Nanobody substitutions against a phage associated protein from Neisseriaceae

A phenylalanine, the first of three consecutive aromatic residues in a loop, is the landmark of this site on a phage associated protein from Neisseriaceae. Nearby lie a proline in a strand and a helix rich in glutamates. Every structure and binding effect described here is inferred by computation, and none has been observed in an experiment.

The target, which may be one domain of the full protein: MSGLIRVYVVQSLNSGDFLCPYEGDVGFTPYLYRAGFFYNYEEAVETALEEIGQNFHVFGFWADQDKQVN

The starting nanobody (VHH): QVQLVESGGGLVQAGGSLRLSCTASGRTSRTGAMAWFRQAPGKERDRVSAISRSGSVTWYHDSVKGRFTISRDNAKNTVYLQMNSLKPEDTAVYYCAASLVIGRLGDDPYGYWGQGTQVTVSS

Predicted complex (target, then binder):
């Protein structure tokens, strides 16, 4: 691994908000810098369908990864 | 929400084996990585092993490498810890923990915890 990993952010097209970690669950934030990362596209889509419904977009990015699995 | 239930603990003699199970229920699509922690009386809770959602990446504490094996069966929403060559020092309450599927880089990911299962290794 080069130290870059593929991550995904989900935005609701209903509100413009992004999915984020919130109190041990999934929440929403209007701020991209507070958005949460998914490490798997399918997980991002599954969560978006549960939280938003059909009207969402998934953005993929390359990010530096931690050297340890958590 | 997600509930985690551990099973498979018990009393075993040194050198013996046990297999712990942790079954997730509720909104299990919300869970990503899972881990086993243990806490001996009077000690801090320590991470023993962890496994990625896909099962492709595993981690083990040095004290258990070569003796313990973590695995998961996503069809059953279950994570296993096979514990071989058990030592009295392995005596602890073992807890299952799970992360949210969504997280932030660098954060402690574990938001869901089981009630724990006792493992006692006699000499």

Residues are numbered sequentially along each chain, without an antibody numbering scheme, and every substitution is in the binder. The starting design, which has no reliable predicted placement on the target, is the first running best.

Against the target, the Ala33Ile form is predicted to perform about on a par with the running best. The larger hydrophobic side chain in CDR1 finds no lasting contact with the target, so the added bulk appears to buy nothing. Ala33 stays.

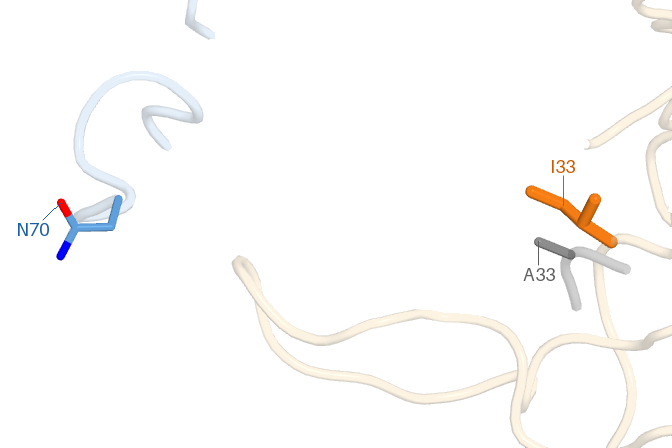
Ala33Ile near target Asn70, with the old side chain in gray, the new one in orange and target residues in blue. Throughout, dashed lines are the polar contacts of just the one model drawn; the text follows the consensus of the predictions, so the two can differ.

Carrying Ile102Leu in CDR3, the modelled complex appears less stable than the running best. The substitution keeps size and hydrophobicity but moves the side chain's branch one carbon away from the backbone. Neither form settles on the target, so contacts cannot explain the difference. Ile102 is kept.

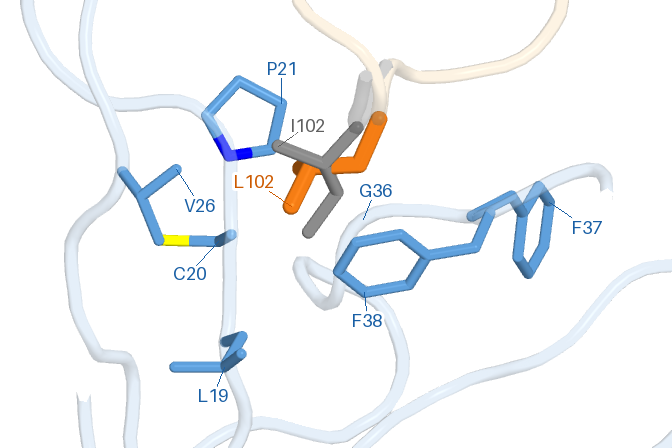
Ile102Leu with target Cys20, Pro21, Phe37 and Phe38.

Arg104Ile and Gly106Ser, both in CDR3, are together predicted to render the binder less potent at binding the target. One removes a positive charge and the other restricts a flexible backbone position. The binding mode is uncertain before and after, and the loss cannot be assigned to either. Both are dropped.

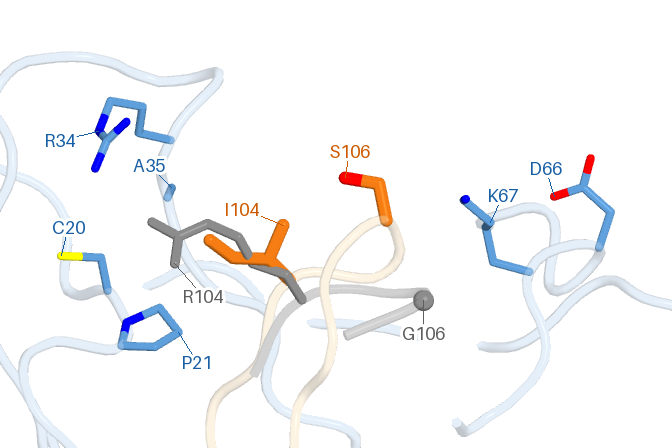
Arg104Ile and Gly106Ser with target Pro21, Arg34, Asp66 and Lys67.

Arg30Ile in CDR1 with Tyr112Asp in CDR3 renders the binder a weaker partner in the prediction. The pair shifts the binder's charge toward negative, which might suit an acidic target poorly, but there is no dependable placement against which to check that idea. Neither is adopted.

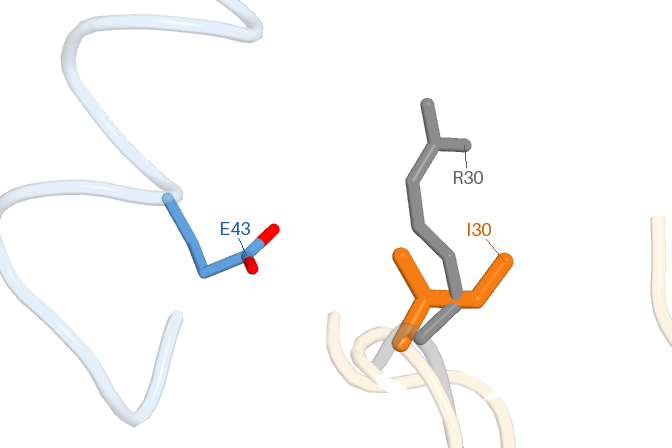
Arg30Ile near target Glu43, with the old binder laid onto the new pose.

If Tyr110Phe is engineered into CDR3, the target is expected to find the binder an essentially unchanged partner. The ring loses only its hydroxyl, and the binder still has no well-defined position on the target. The starting design remains the running best.

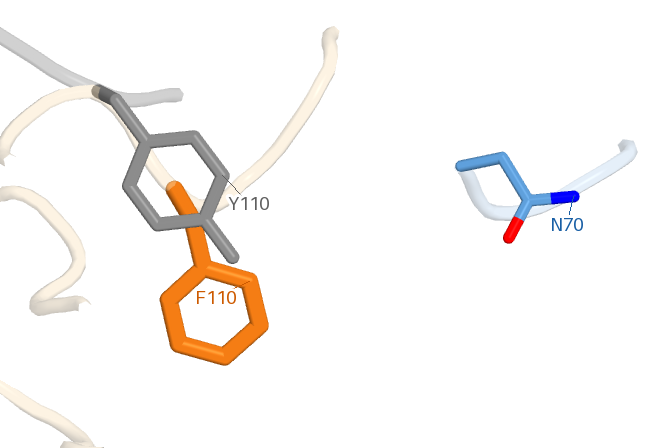
Tyr110Phe near target Asn70.

The Ile102Val variant probably binds more strongly, according to the prediction. With this CDR3 side chain one carbon shorter, the binder takes up a definite position, and Val102 rests against the target's Cys20, Pro21, Gly36, Phe37 and Phe38. That largely nonpolar patch, where a strand meets the aromatic loop, plausibly suits a compact hydrophobic residue. This candidate becomes the running best.

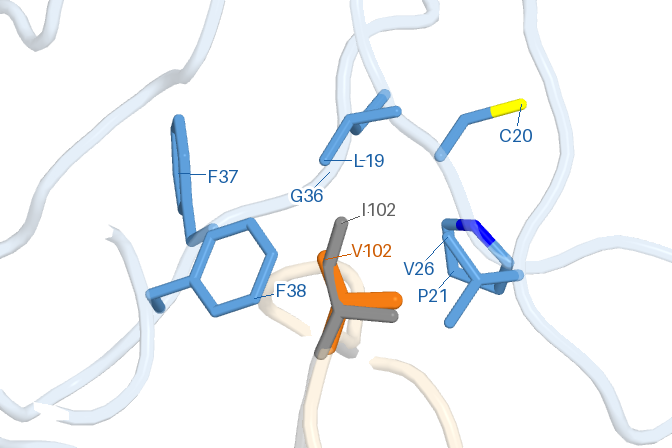
Ile102Val with target Cys20, Pro21, Gly36, Phe37 and Phe38.

Against the target, the form with Arg30Ile in CDR1 and Ser99Lys in CDR3 is computed to perform better than the running best. Arg30 lies on the target's Asp25 and Val26 and forms salt bridges with Asp25, Glu50 and Glu51; Ile30 keeps the packing and gives up the salt bridges. Neither Ser99 nor Lys99 holds a steady contact here, while the binder's Leu105 gains one with target Ala63. Exposed salt bridges can be worth little, and the lysine preserves the net charge, but the credit cannot be divided. Both are carried forward.

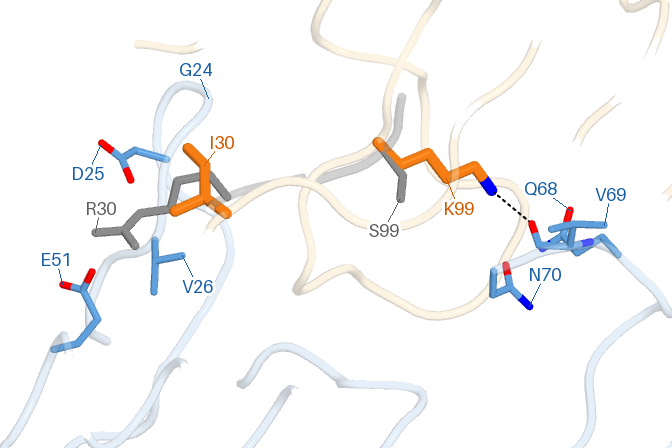
Arg30Ile and Ser99Lys with target Asp25, Val26, Glu51 and Val69.

Carrying Val102Ile, the predicted complex appears more stable than the running best. The restored isoleucine covers the same patch as valine and also reaches target Leu19, which may account for the gain. This reverses the earlier preference, suggesting that the choice depends on the rest of the binder, now changed at positions 30 and 99. Ile102 is carried forward.

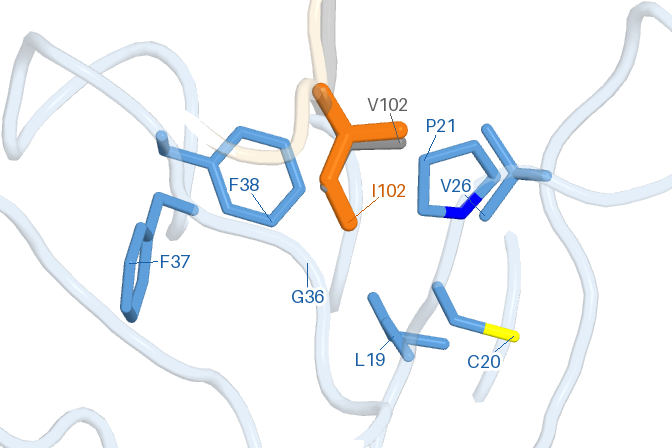
Val102Ile with target Leu19, Cys20, Pro21, Phe37 and Phe38.

Ile102Pro is predicted to render the binder far less potent at binding the target than the running best. Isoleucine spans the patch from target Leu19 to Phe38, whereas with proline the binder has no credible placement. Proline removes a backbone NH and constrains the chain, so it probably distorts CDR3 as well as filling the patch poorly. Ile102 stays.

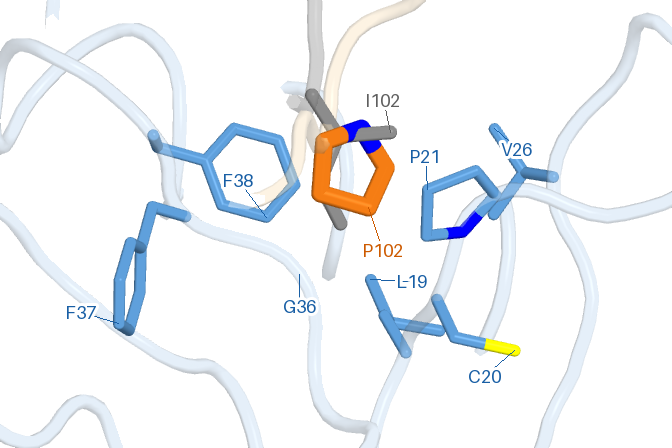
Ile102Pro with target Leu19, Pro21, Gly36, Phe37 and Phe38.

Leu105Tyr in CDR3 renders the binder less potent in the model. Leucine sits against the target's Phe37, Ala63 and Gln65, while tyrosine keeps only Phe37. Elsewhere, binder Ala33 leaves target Val69, and the hydrogen bonds from binder Lys99 to the Val69 backbone and from the binder's Gly106 backbone to target Gln68 disappear. The larger ring seems to fit badly enough to unsettle the target's C-terminal tail. Leu105 is retained.

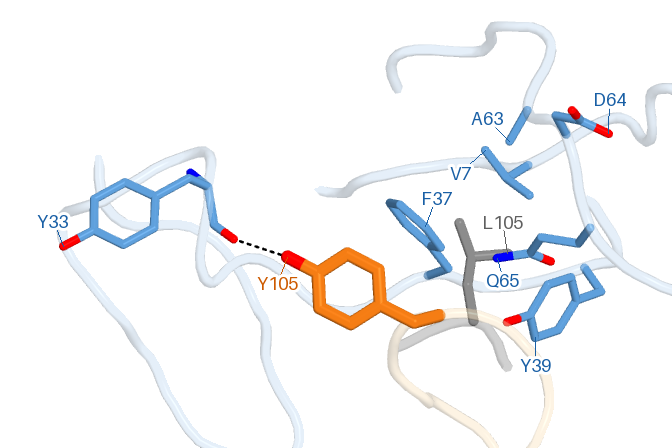
Leu105Tyr with target Phe37, Tyr39, Ala63 and Gln65.

If Ile30Ser is engineered into CDR1, the target is predicted to find the binder a looser partner. Isoleucine packs against target Asp25 and Val26, which serine only grazes, and the hydrogen bond from binder Lys99 to the target's Val69 backbone is also lost. Both arginine and isoleucine cover this surface, so the position likely needs some bulk. Ile30 stays.

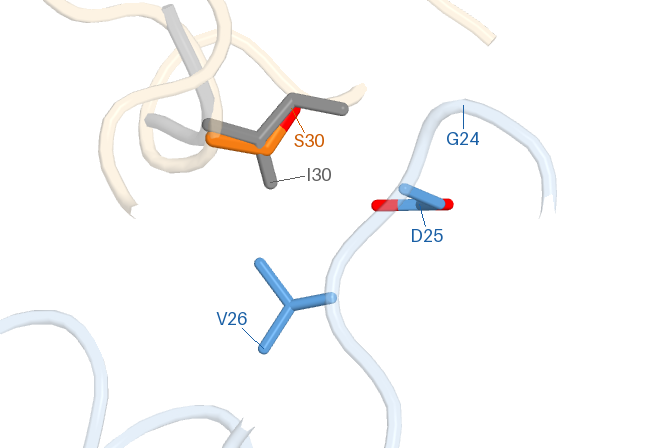
Ile30Ser with target Gly24, Asp25 and Val26.

The Leu100Val variant is computed to bind much less strongly. In CDR3, Leu100 lies across the target's Pro21, Gly24 and Asp25; the shorter valine keeps Gly24 and Asp25 but loses Pro21. Reaching the proline ring may matter a great deal, and branching next to the backbone may also disturb the loop. The candidate is set aside.

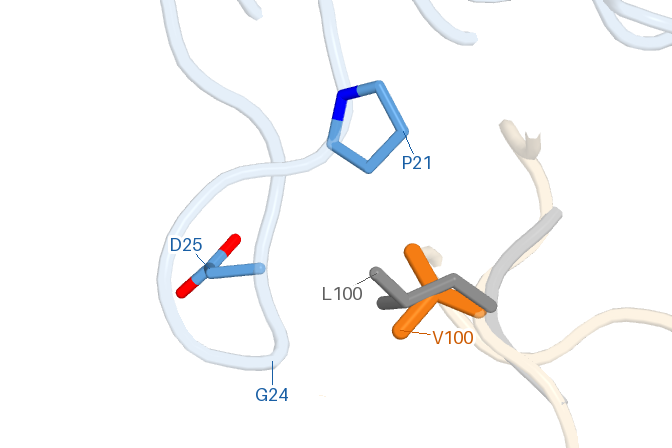
Leu100Val with target Pro21, Gly24 and Asp25.

Against the target, the form with Arg53Tyr in CDR2 and Ile102Leu in CDR3 is predicted to perform far worse than the running best. Arg53 packs against target Glu43 and forms a salt bridge with Glu46, and Ile102 fills the nonpolar patch; after the substitutions, no binding mode is convincing. Leucine at 102 is also unfavorable alone in the starting design, but the lost charge may contribute here. Neither is kept.

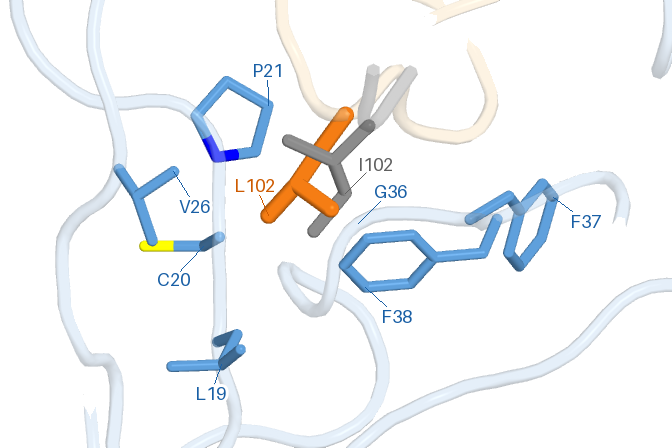
Ile102Leu with target Leu19, Cys20, Pro21, Phe37 and Phe38.

Carrying Ile51His in CDR2 and Leu100Tyr in CDR3, the modelled complex appears much less stable than the running best. Ile51 only brushes target Val69, while Leu100 covers Pro21, Gly24 and Asp25. The candidate's placement becomes uncertain. Tyrosine may be too large for that surface, and histidine may disturb a position that usually faces the nanobody's core; the pair does not separate these possibilities. Both are discarded.

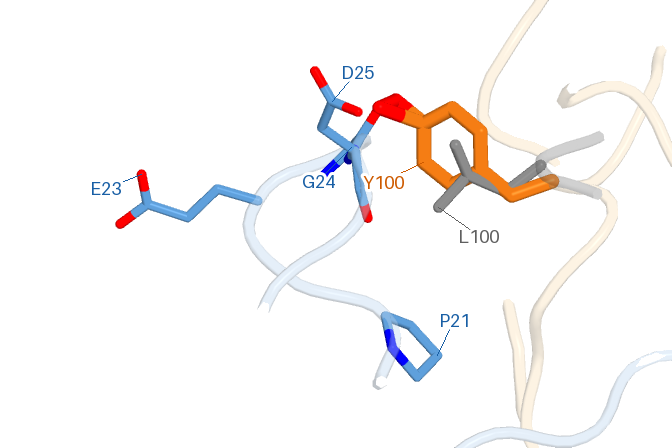
Leu100Tyr with target Pro21, Glu23, Gly24 and Asp25.

Ser29His in CDR1 with Val101Ile in CDR3 may render the binder more potent than the running best, the prediction indicates. Ser29 hydrogen-bonds to target Glu50, whereas His29 packs against Glu50 and hydrogen-bonds to Glu51. Ile101 meets the same target residues as valine, Phe38 and Glu43, with an extra carbon. Closer packing along the helix could explain the gain, despite the loss of the backbone hydrogen bond from binder Gly106 to target Gln68. Neither substitution is isolated, and both are carried forward.

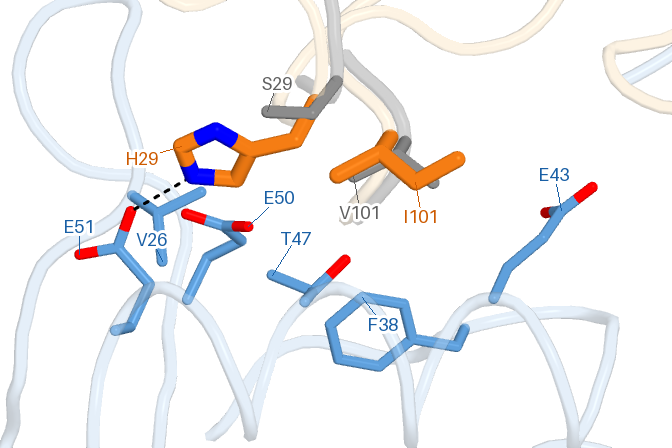
Val101Ile and Ser29His with target Phe38, Glu43, Glu50 and Glu51.

Ile101Gln renders the binder far less potent in the prediction. Isoleucine rests on the target's Phe38 and Glu43, and with glutamine the binder can no longer be placed reliably. Although a glutamate is close by, the position seems to need nonpolar surface against the aromatic ring, which valine and isoleucine supply better than an amide. Ile101 stays.

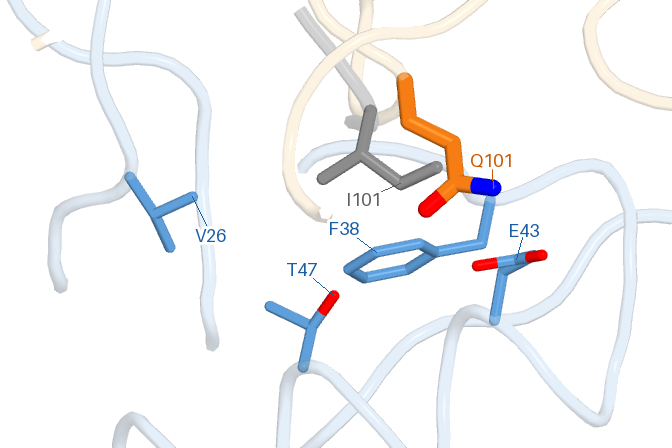
Ile101Gln with target Val26, Phe38, Glu43 and Thr47.

If Ile102Val is engineered into this binder, the target is expected to find it a tighter partner. Valine gives up target Leu19 and keeps Cys20, Pro21, Gly36, Phe37 and Phe38, so the contacts alone do not explain the gain. Perhaps the larger neighbor now at 101 makes a smaller residue at 102 easier to accommodate. This candidate becomes the running best.

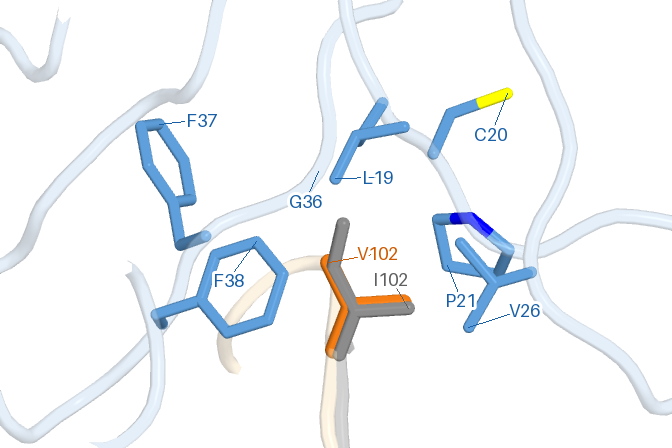
Ile102Val with target Leu19, Cys20, Pro21, Phe37 and Phe38.

The variant with Ala50Val in CDR2 and Leu100Trp in CDR3 is predicted to bind far less strongly. Ala50 touches target Val69 and Leu100 lies on Pro21, Gly24 and Asp25, but with both enlarged the binder finds no trustworthy position. Crowding at either place is possible, as both aromatic residues tried at 100 come with a second substitution. The running best is unchanged.

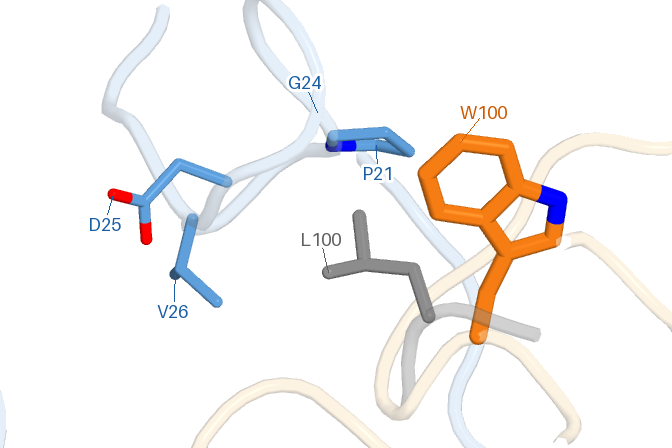
Leu100Trp with target Pro21, Gly24, Asp25 and Val26.

The overall best design carries Ser29His, Arg30Ile, Ser99Lys, Val101Ile and Ile102Val. It is predicted to bind far better than the start, with a confidently modelled interface.

Its sequence: QVQLVESGGGLVQAGGSLRLSCTASGRTHITGAMAWFRQAPGKERDRVSAISRSGSVTWYHDSVKGRFTISRDNAKNTVYLQMNSLKPEDTAVYYCAAKLIVGRLGDDPYGYWGQGTQVTVSS

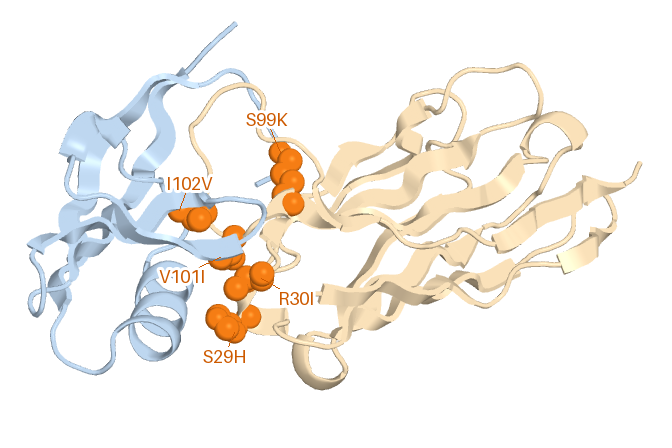
The final complex, with the target in pale blue, the binder in pale orange and the side chains that differ from the start as orange spheres.

The predictions favor a binder that lays aliphatic CDR3 side chains around the target's Pro21, Phe37 and Phe38. They prefer leucine at binder position 100 to reach Pro21, a hydrophobic residue such as isoleucine at 101 against Phe38, and leucine at 105 against Phe37 and Ala63. Position 102 favors branching next to the backbone, with valine or isoleucine ahead depending on the rest of the sequence. In CDR1, isoleucine at 30 suits target Asp25 and Val26.

Polar contacts surround this core in the final model, though their individual worth is untested. Binder Arg27 forms salt bridges with target Asp25 and Glu51, His29 hydrogen-bonds to Glu51, and Asp108 to Tyr39. Binder Gly103 pairs backbone to backbone with target Phe37, while Lys99, Arg104 and Tyr112 hydrogen-bond to the target backbone at Val69, Arg34 and Gly24, respectively.

The predictions disfavor serine at binder position 30, valine at 100, glutamine at 101, leucine or proline at 102, and tyrosine at 105, and they cast doubt on large aromatics at 100. Hydrophobicity alone does not appear to be enough for this target, whose modelled surface favors a particular length and branching at each position.